Stepwise changes to a minibinder against a Bacteroidota VOC family protein

The target is a VOC family protein from Bacteroidota, possibly a single domain of it, with this sequence: MQTNSNKNNTTRFAPMLYLKNVADGIEFYKEAFNAKEIRRFSNDDGSVHVAEMTIENAMFHIHEEGSTTSKLSPATLGGTTTVLGIFVEDPDALMSKAIAAGATEISPMQDFDYGYRQGDIKDPFGHNWTFQKSI

The starting design is a minibinder of 63 residues: SIKLTLDNIEEIDPELQAVADAINEDGEVDAIYRILKEAIASTSDAEADLRQQLEEILFLLQS

Predicted starting complex, target first:
Amino acid sequence: MQTNSNKNNTTRFAPMLYLKNVADGIEFYKEAFNAKEIRRFSNDDGSVHVAEMTIENAMFHIHEEGSTTSKLSPATLGGTTTVLGIFVEDPDALMSKAIAAGATEISPMQDFDYGYRQGDIKDPFGHNWTFQKSI
Amino acid sequence: SIKLTLDNIEEIDPELQAVADAINEDGEVDAIYRILKEAIASTSDAEADLRQQLEEILFLLQS
Repeated sequence: MQTNSNKNNTTRFAPMLYLKNVADGIEFYKEAFNAKEIRRFSNDDGSVHVAEMTIENAMFHIHEEGSTTSKLSPATLGGTTTVLGIFVEDPDALMSKAIAAGATEISPMQDFDYGYRQGDIKDPFGHNWTFQKSI
Repeated sequence: SIKLTLDNIEEIDPELQAVADAINEDGEVDAIYRILKEAIASTSDAEADLRQQLEEILFLLQS
């Protein structure tokens, strides 16, 4: 019997989001995105160094700021260069939850002629998200 | 030192918990790295889920 190992190397993307306060991030993403915290590493002072989060089966990480530019939060940089697109079954509901939890609407949820329904938010930490589905 | 917490894992694999306990007993990053690499190397193909979780923890440590 062949073992149930993952013989195919399935490429995955797991963004690393830098935040000034990871513990606040964990609580926001749980409330806003229905995210789950899988594990964390904590510093001796009780602050959170890094956490692994999932939204259903999609993984992302949130990390305290580092010393190099690529490891600084949007709050420290004054912006960000990425938008995190998340494909979900019900992007309308998820976007509404995110706004209710404190995110800022950047673009309303709407249908686009290139075949997607999309809405954009900025989370309280300055990271940009697009909630979307194929139509 | 640094501490690993396994959260939202309703049924923790005893082998994963044993690795977490060993990590938290030491707390030094270099020792934690070695513990994780040895644990990953010891997994069989039948333990693909355990190996993946250990690899994610190793990634998290190095992040």

All structures and effects on binding described here come from computation, and none was measured by experiment.

Step 1 makes the change T5D, which is predicted to diminish binding. In the binder's short strand, Asp5 keeps the backbone hydrogen bond and packing that Thr5 has with target Arg40. The differences lie further along, where binder Asn8 comes to rest against target Glu37 and binder Asp7 loses its backbone hydrogen bond to target Ile38. That loss may account for the result. The starting design remains the parent, the best design so far, on which each new step is built.

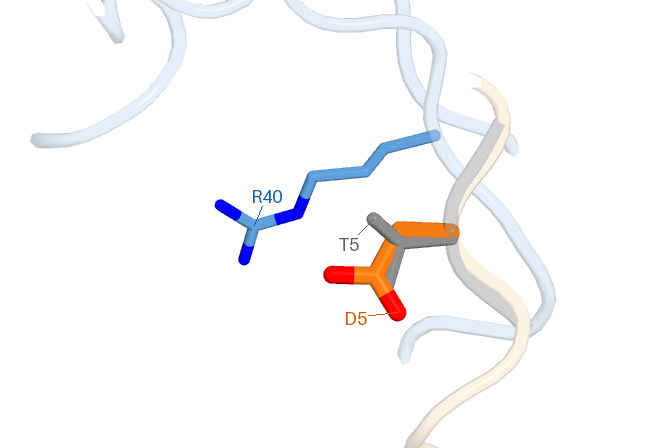
T5D beside target Arg40, with the old side chain in gray, the new one in orange and the target in blue. Each close-up shows one of several predicted models, with close polar atoms joined by dashes; the text follows the consensus of the predictions, so the two can differ.

Step 2 combines S1N, Q52W and E56K, and by the model the variant is far less likely to bind. It has no reliable bound structure. In the parent, Ser1 hydrogen bonds to target Asp44, Gln52 grazes target Arg12, and Glu56 forms a salt bridge with that arginine. A lysine at position 56 could turn this attraction into repulsion, although the other changes may also contribute.

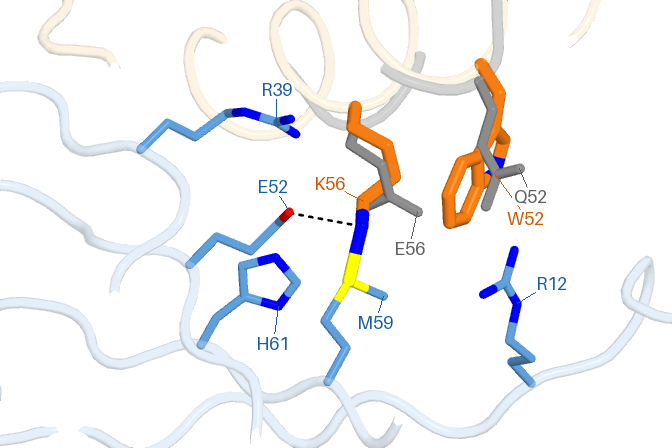
E56K and Q52W near target Arg12, Arg39, Glu52, Met59 and His61.

In step 3, I23F, E56K and I57W together are predicted to impair binding severely, and the binder cannot be placed with confidence. The parent's Ile57 lies against target Arg39 and Phe41, and its Ile23 just reaches Phe41. Larger aromatic side chains may crowd this region, but the charge reversal at position 56 is also present, so the cause is unresolved.

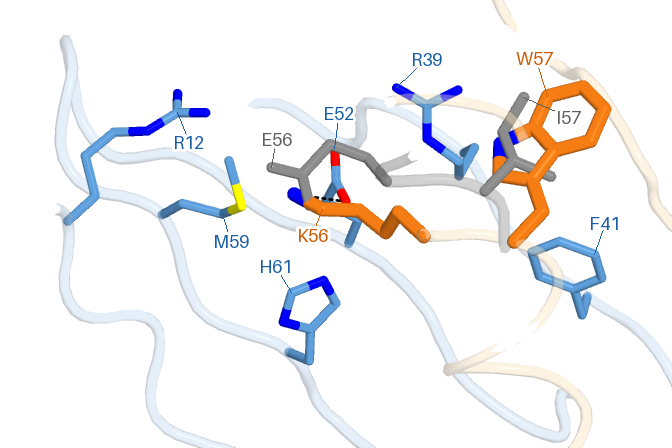
E56K and I57W with target Arg12, Arg39, Phe41 and Glu52.

Step 4, K3M, leaves predicted binding about the same. Both lysine and methionine pair with target Ser42 through a hydrogen bond between backbones. Such a bond does not involve the side chain, which probably explains why the positive charge is dispensable. The parent keeps Lys3.

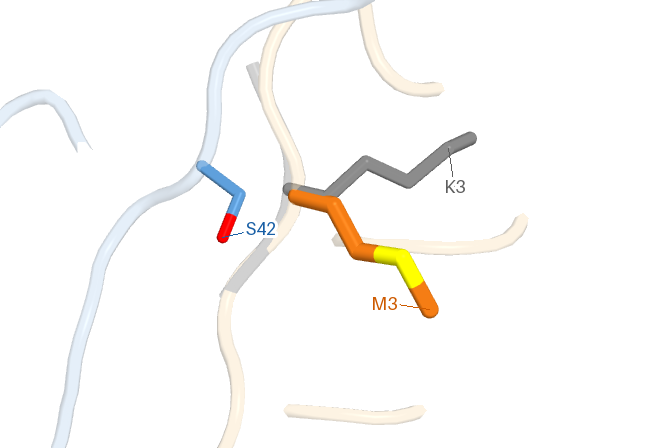
K3M next to target Ser42.

Step 5 introduces L4F, T5N and D45N, which are predicted to diminish binding greatly. No dependable complex emerges. In the parent, Leu4 rests on target Phe41, Thr5 pairs with the backbone of target Arg40, and Asp45 only brushes target Ser5. Altering neighboring residues in the binder's strand seems the likelier source of trouble, though no change is tested separately.

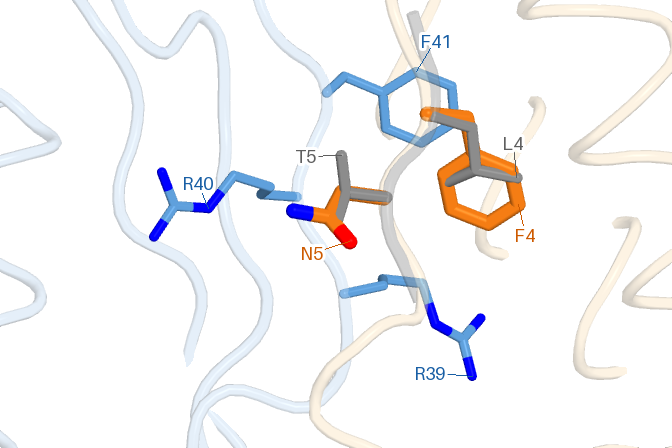
T5N and L4F alongside target Arg39, Arg40 and Phe41.

With E56Q in step 6, the binder is about as likely to bind as the parent, by the model. Binder Glu56 bridges to target Arg12 and packs on target Met59, but it also sits near the like charge of target Glu52. Gln56 gives up those contacts and hydrogen bonds to Glu52 instead. Losing an attraction and relieving a repulsion may roughly cancel. The change is not retained.

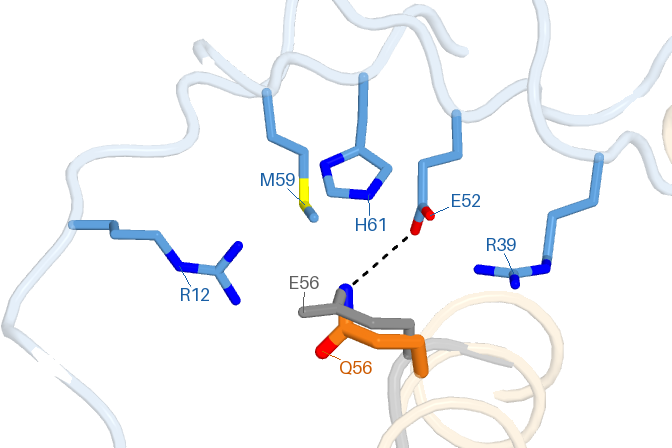
E56Q among target Arg12, Arg39, Glu52, Met59 and His61.

The change in step 7 is I23K, and it is predicted to impair binding sharply, leaving no trustworthy bound arrangement. Ile23, in the binder's first helix, makes only marginal contact with target Phe41, too little to explain an effect this large. It may instead help hold the binder's hydrophobic core together, where a charged lysine would be costly.

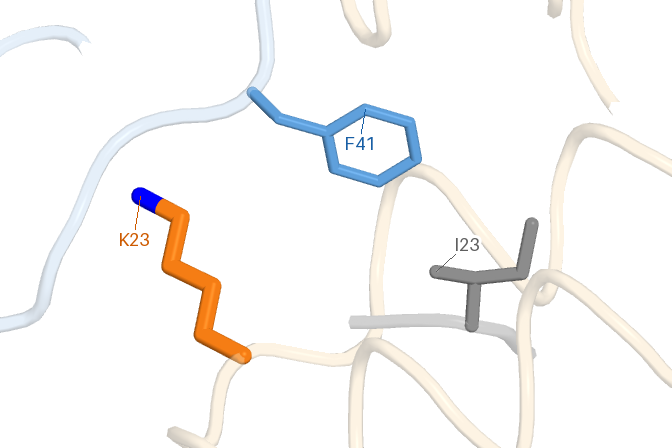
I23K near target Phe41, with the variant superimposed on the parent's pose.

Step 8 brings together D7E, Q53K and F59L, giving a variant that the model finds much less likely to bind and cannot position reliably. Glu7 would keep the negative charge that the parent holds near target Glu37. Lys53 would put a positive charge near target Arg39, and Leu59 removes the ring that lies on target Met16 and His61. Any of these could contribute.

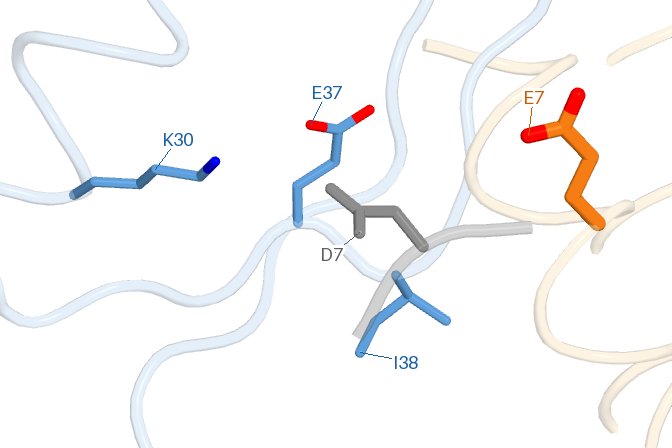
D7E near target Lys30, Glu37 and Ile38, with the variant overlaid on the parent's pose.

Step 9 makes the change D7P, which is predicted to boost binding. Binder Asp7 has a backbone hydrogen bond to target Ile38 but presses its carboxylate close to target Glu37. Pro7 loses the bond and packs against both residues, while binder Gln53 gains a hydrogen bond to target Arg39. Removing the repulsion and stiffening the loop plausibly outweigh the lost bond. This variant becomes the parent.

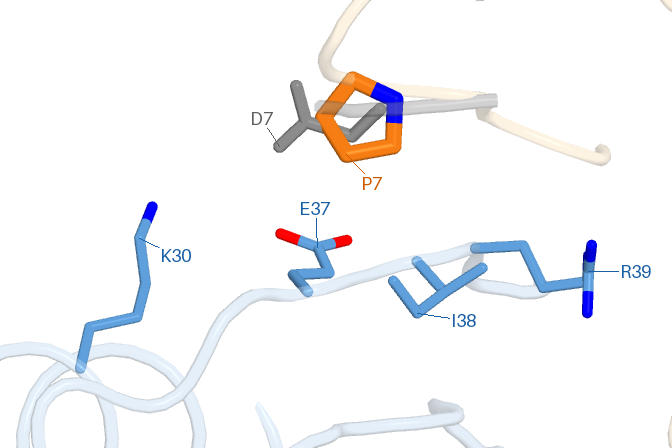
D7P with target Lys30, Glu37, Ile38 and Arg39.

In step 10, L4V is predicted to diminish binding drastically, with no credible complex remaining. The parent's Leu4 packs on target Phe41. Valine is also hydrophobic, but it is shorter and branches nearer the backbone, so it may fail to fill the same space. Since this change is made alone, it shows that the position is sensitive even to a conservative substitution.

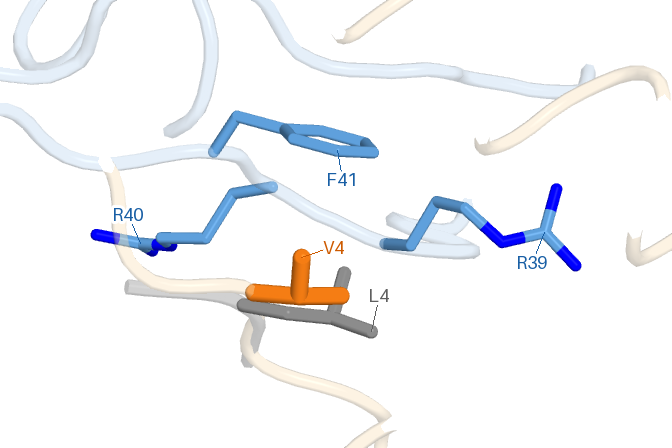
L4V facing target Arg39, Arg40 and Phe41.

Step 11, N8G, is predicted to improve binding. In the current parent, Asn8 has no persistent contact with the target, whereas Gly8 forms backbone hydrogen bonds with target Glu37 and Ile38. Glycine can adopt backbone angles that are difficult for other residues, which may let the loop after Pro7 settle against the target's strand. The gain comes despite the loss of the bond between binder Gln53 and target Arg39. Gly8 is carried forward with Pro7.

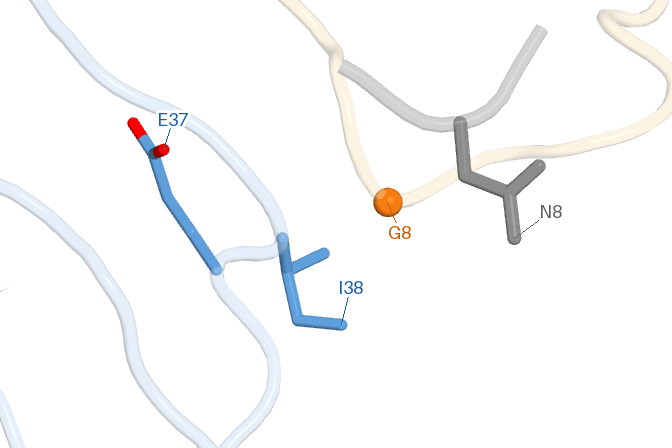
N8G beside target Glu37 and Ile38.

Step 12 combines I2Y, T5D and L61I, and the resulting design is more likely to bind, by the model. Where Ile2 packs only on target Phe41, the larger Tyr2 also reaches target Asn43 and His49. Asp5 preserves the contacts with target Arg40, and Ile61 lies on Phe41 as Leu61 does. The tyrosine's wider reach is an appealing explanation, but it is not isolated here. T5D, unfavorable in step 1, may be easier to accommodate now that the Asp7 bond it disturbed is already gone. All three changes pass into the new parent.

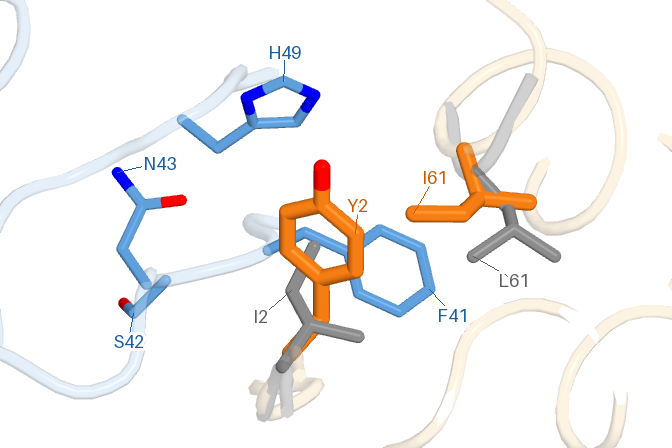
I2Y and L61I around target Phe41, Ser42, Asn43 and His49.

I9V, in step 13, has no clear effect on predicted binding. Isoleucine and valine at this binder loop position both make only glancing contact with target Ile38 and Arg39, so a slightly shorter side chain appears to cost little. The parent is unchanged.

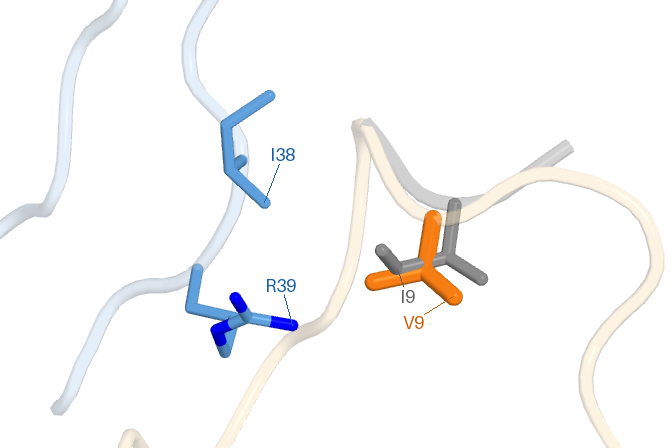
I9V near target Ile38 and Arg39.

Step 14 tries I9V with A20V and Q53N, and predicted binding stays roughly level. Val9 now packs on target Arg39 and Asn53 hydrogen bonds to it, but binder Ile57 loses its contact with the same arginine. Position 20 has no lasting contact with the target as either alanine or valine. The contacts around Arg39 seem to be redistributed without net benefit, and the changes are not kept.

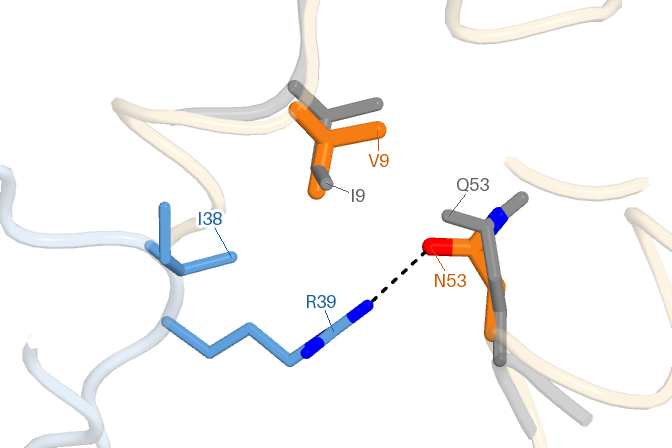
I9V and Q53N with target Ile38 and Arg39.

In step 15, V29K makes the binder neither more nor less likely to bind, by the model. Neither side chain at this position in the binder's second helix engages the target consistently. Unlike position 23, it accepts a lysine, perhaps because it is more exposed to solvent. The parent keeps Val29.

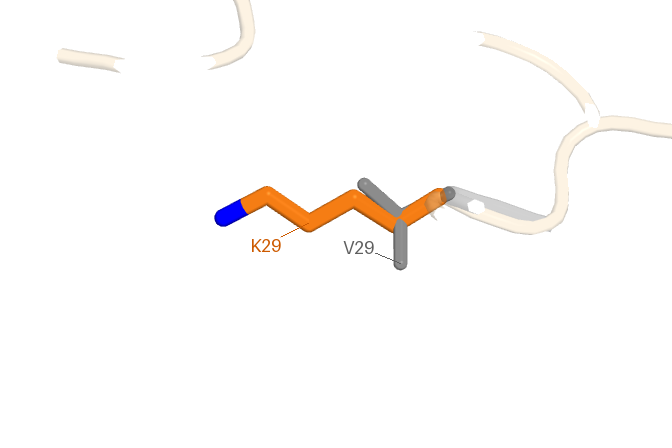
V29K, with no target residue close enough to be drawn.

Step 16 introduces Y2M, I9V and L60A, which together are predicted to impair binding substantially. The parent's Leu60 nestles among target Arg39, Phe41, Val50, Glu52 and His61, whereas Ala60 touches only Val50. Met2 keeps target Phe41 and His49 but loses Asn43, and Val9 remains peripheral. Binder Asp5 also stops packing on target Arg40, and the backbone hydrogen bond of binder Ser63 moves from target His63 to Lys71. Because I9V is neutral alone, the loss probably comes from the other changes, with the space vacated by Leu60 the leading suspect.

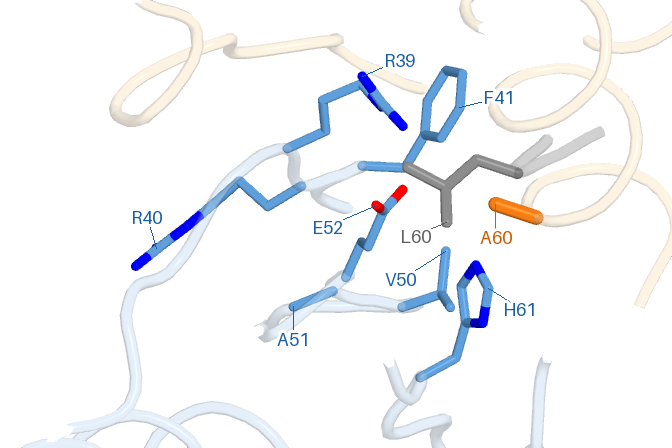
L60A amid target Arg39, Phe41, Val50, Glu52 and His61.

The changes in step 17 are L4F, R51L and E56A, and the variant is far less likely to bind, by the model, which finds no convincing placement for it. In this parent, Glu56 forms salt bridges with target Arg12 and Arg39, neither of which alanine can make. Binder Arg51 merely skims target Asn4, while Leu4 lies on target Phe41. L4F also appears in step 5 with a similar outcome, suggesting a poor fit for the ring, although it is never tested alone.

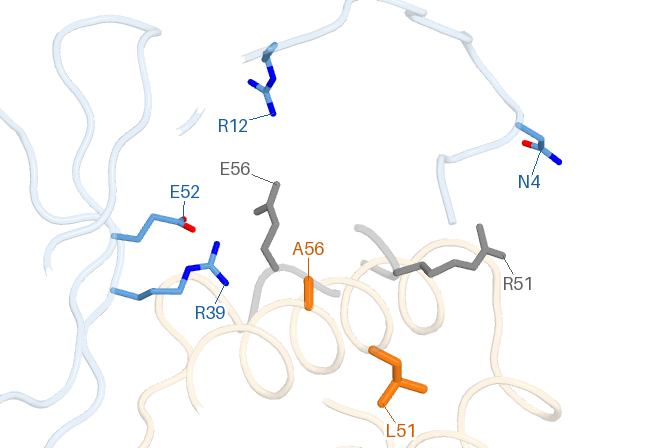
E56A and R51L near target Asn4, Arg12, Arg39 and Glu52.

Step 18, D5E, is predicted to leave binding essentially unaltered. Glu5 makes the same backbone hydrogen bond and packing contact with target Arg40 as Asp5. Neither forms a salt bridge with the arginine, which may be why the extra length adds nothing. Asp5 stays in the parent.

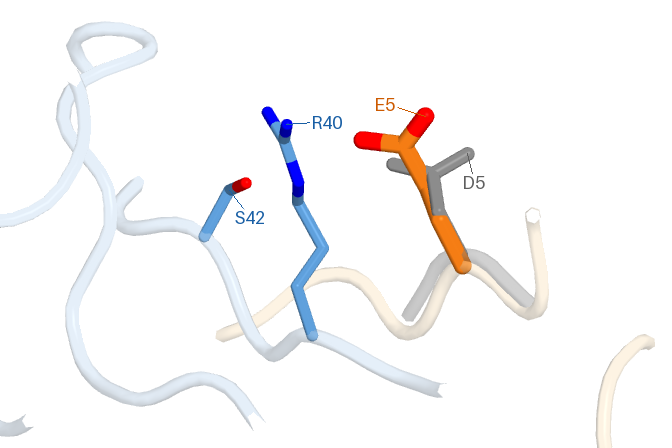
D5E beside target Arg40 and Ser42.

In step 19, S42A yields no appreciable shift in predicted binding. Binder position 42, in the second helix, makes no regular contact with the target as serine or alanine, so removing the hydroxyl costs no interaction there. The change is not adopted.

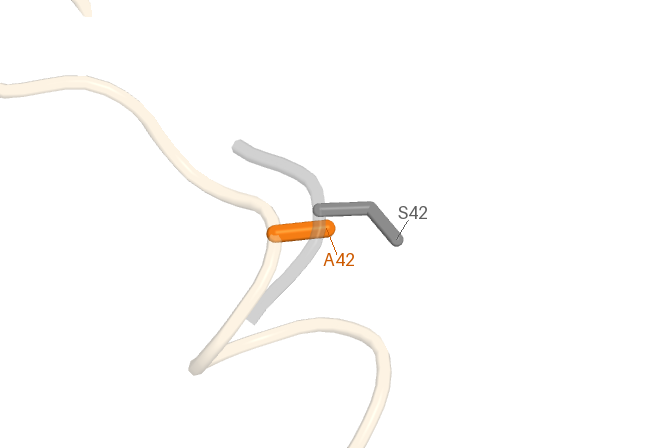
S42A in the binder, with no target residue near enough to be shown.

The best design overall is the one from step 12. It carries I2Y, T5D, D7P, N8G and L61I, and is predicted to bind far better than the starting design, with a confidently modelled interface.

Its sequence is: SYKLDLPGIEEIDPELQAVADAINEDGEVDAIYRILKEAIASTSDAEADLRQQLEEILFLIQS

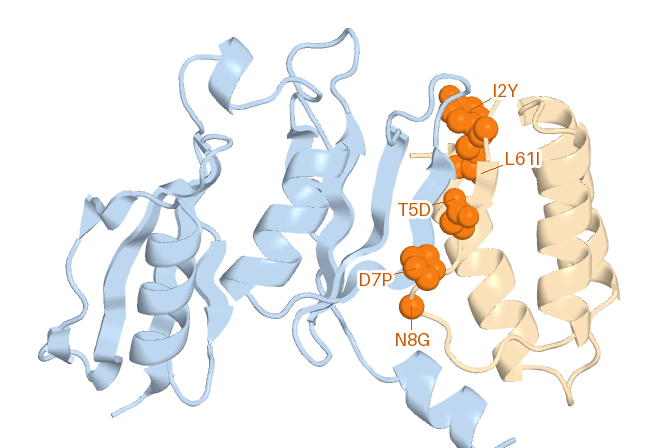
The whole final complex, with the target in pale blue, the binder in pale orange and the side chains that differ from the start as orange spheres.

Against this target, the predictions favor a binder that runs an extended segment along the target strand from Lys36 to Ser42. Binder Lys3, Asp5 and Gly8 supply backbone hydrogen bonds, while Ser1 bonds to target Asp44 and Glu10 bridges to target Lys36. Position 3 accepts lysine or methionine, and position 5 accepts either acidic residue once the following loop has been changed. That loop does best with an uncharged proline at position 7, beside target Glu37, and a glycine at position 8.

The predictions also favor hydrophobic cover for target Phe41, provided by binder Tyr2, Leu4, Ile32, Ile57, Leu60 and Ile61. Leucine is the preferred side chain at position 4, and an aromatic ring at position 2 extends the contact to target Asn43 and His49. On the last helix, Leu60 fills the space between target Phe41, Val50 and His61, and Phe59 covers target Met16 and His61, although neither binder residue is varied alone. Position 56 suits glutamate, which pairs with target Arg12 and Arg39, and it tolerates glutamine in the starting design.

The clearest things to avoid, by the model, are valine at position 4, lysine at position 23 and an acidic side chain next to target Glu37. Phenylalanine at position 4, lysine or alanine at position 56 and alanine at position 60 are also disfavored, on evidence from combined changes only. The substitutions tried at binder positions 9, 29 and 42 make little predicted difference.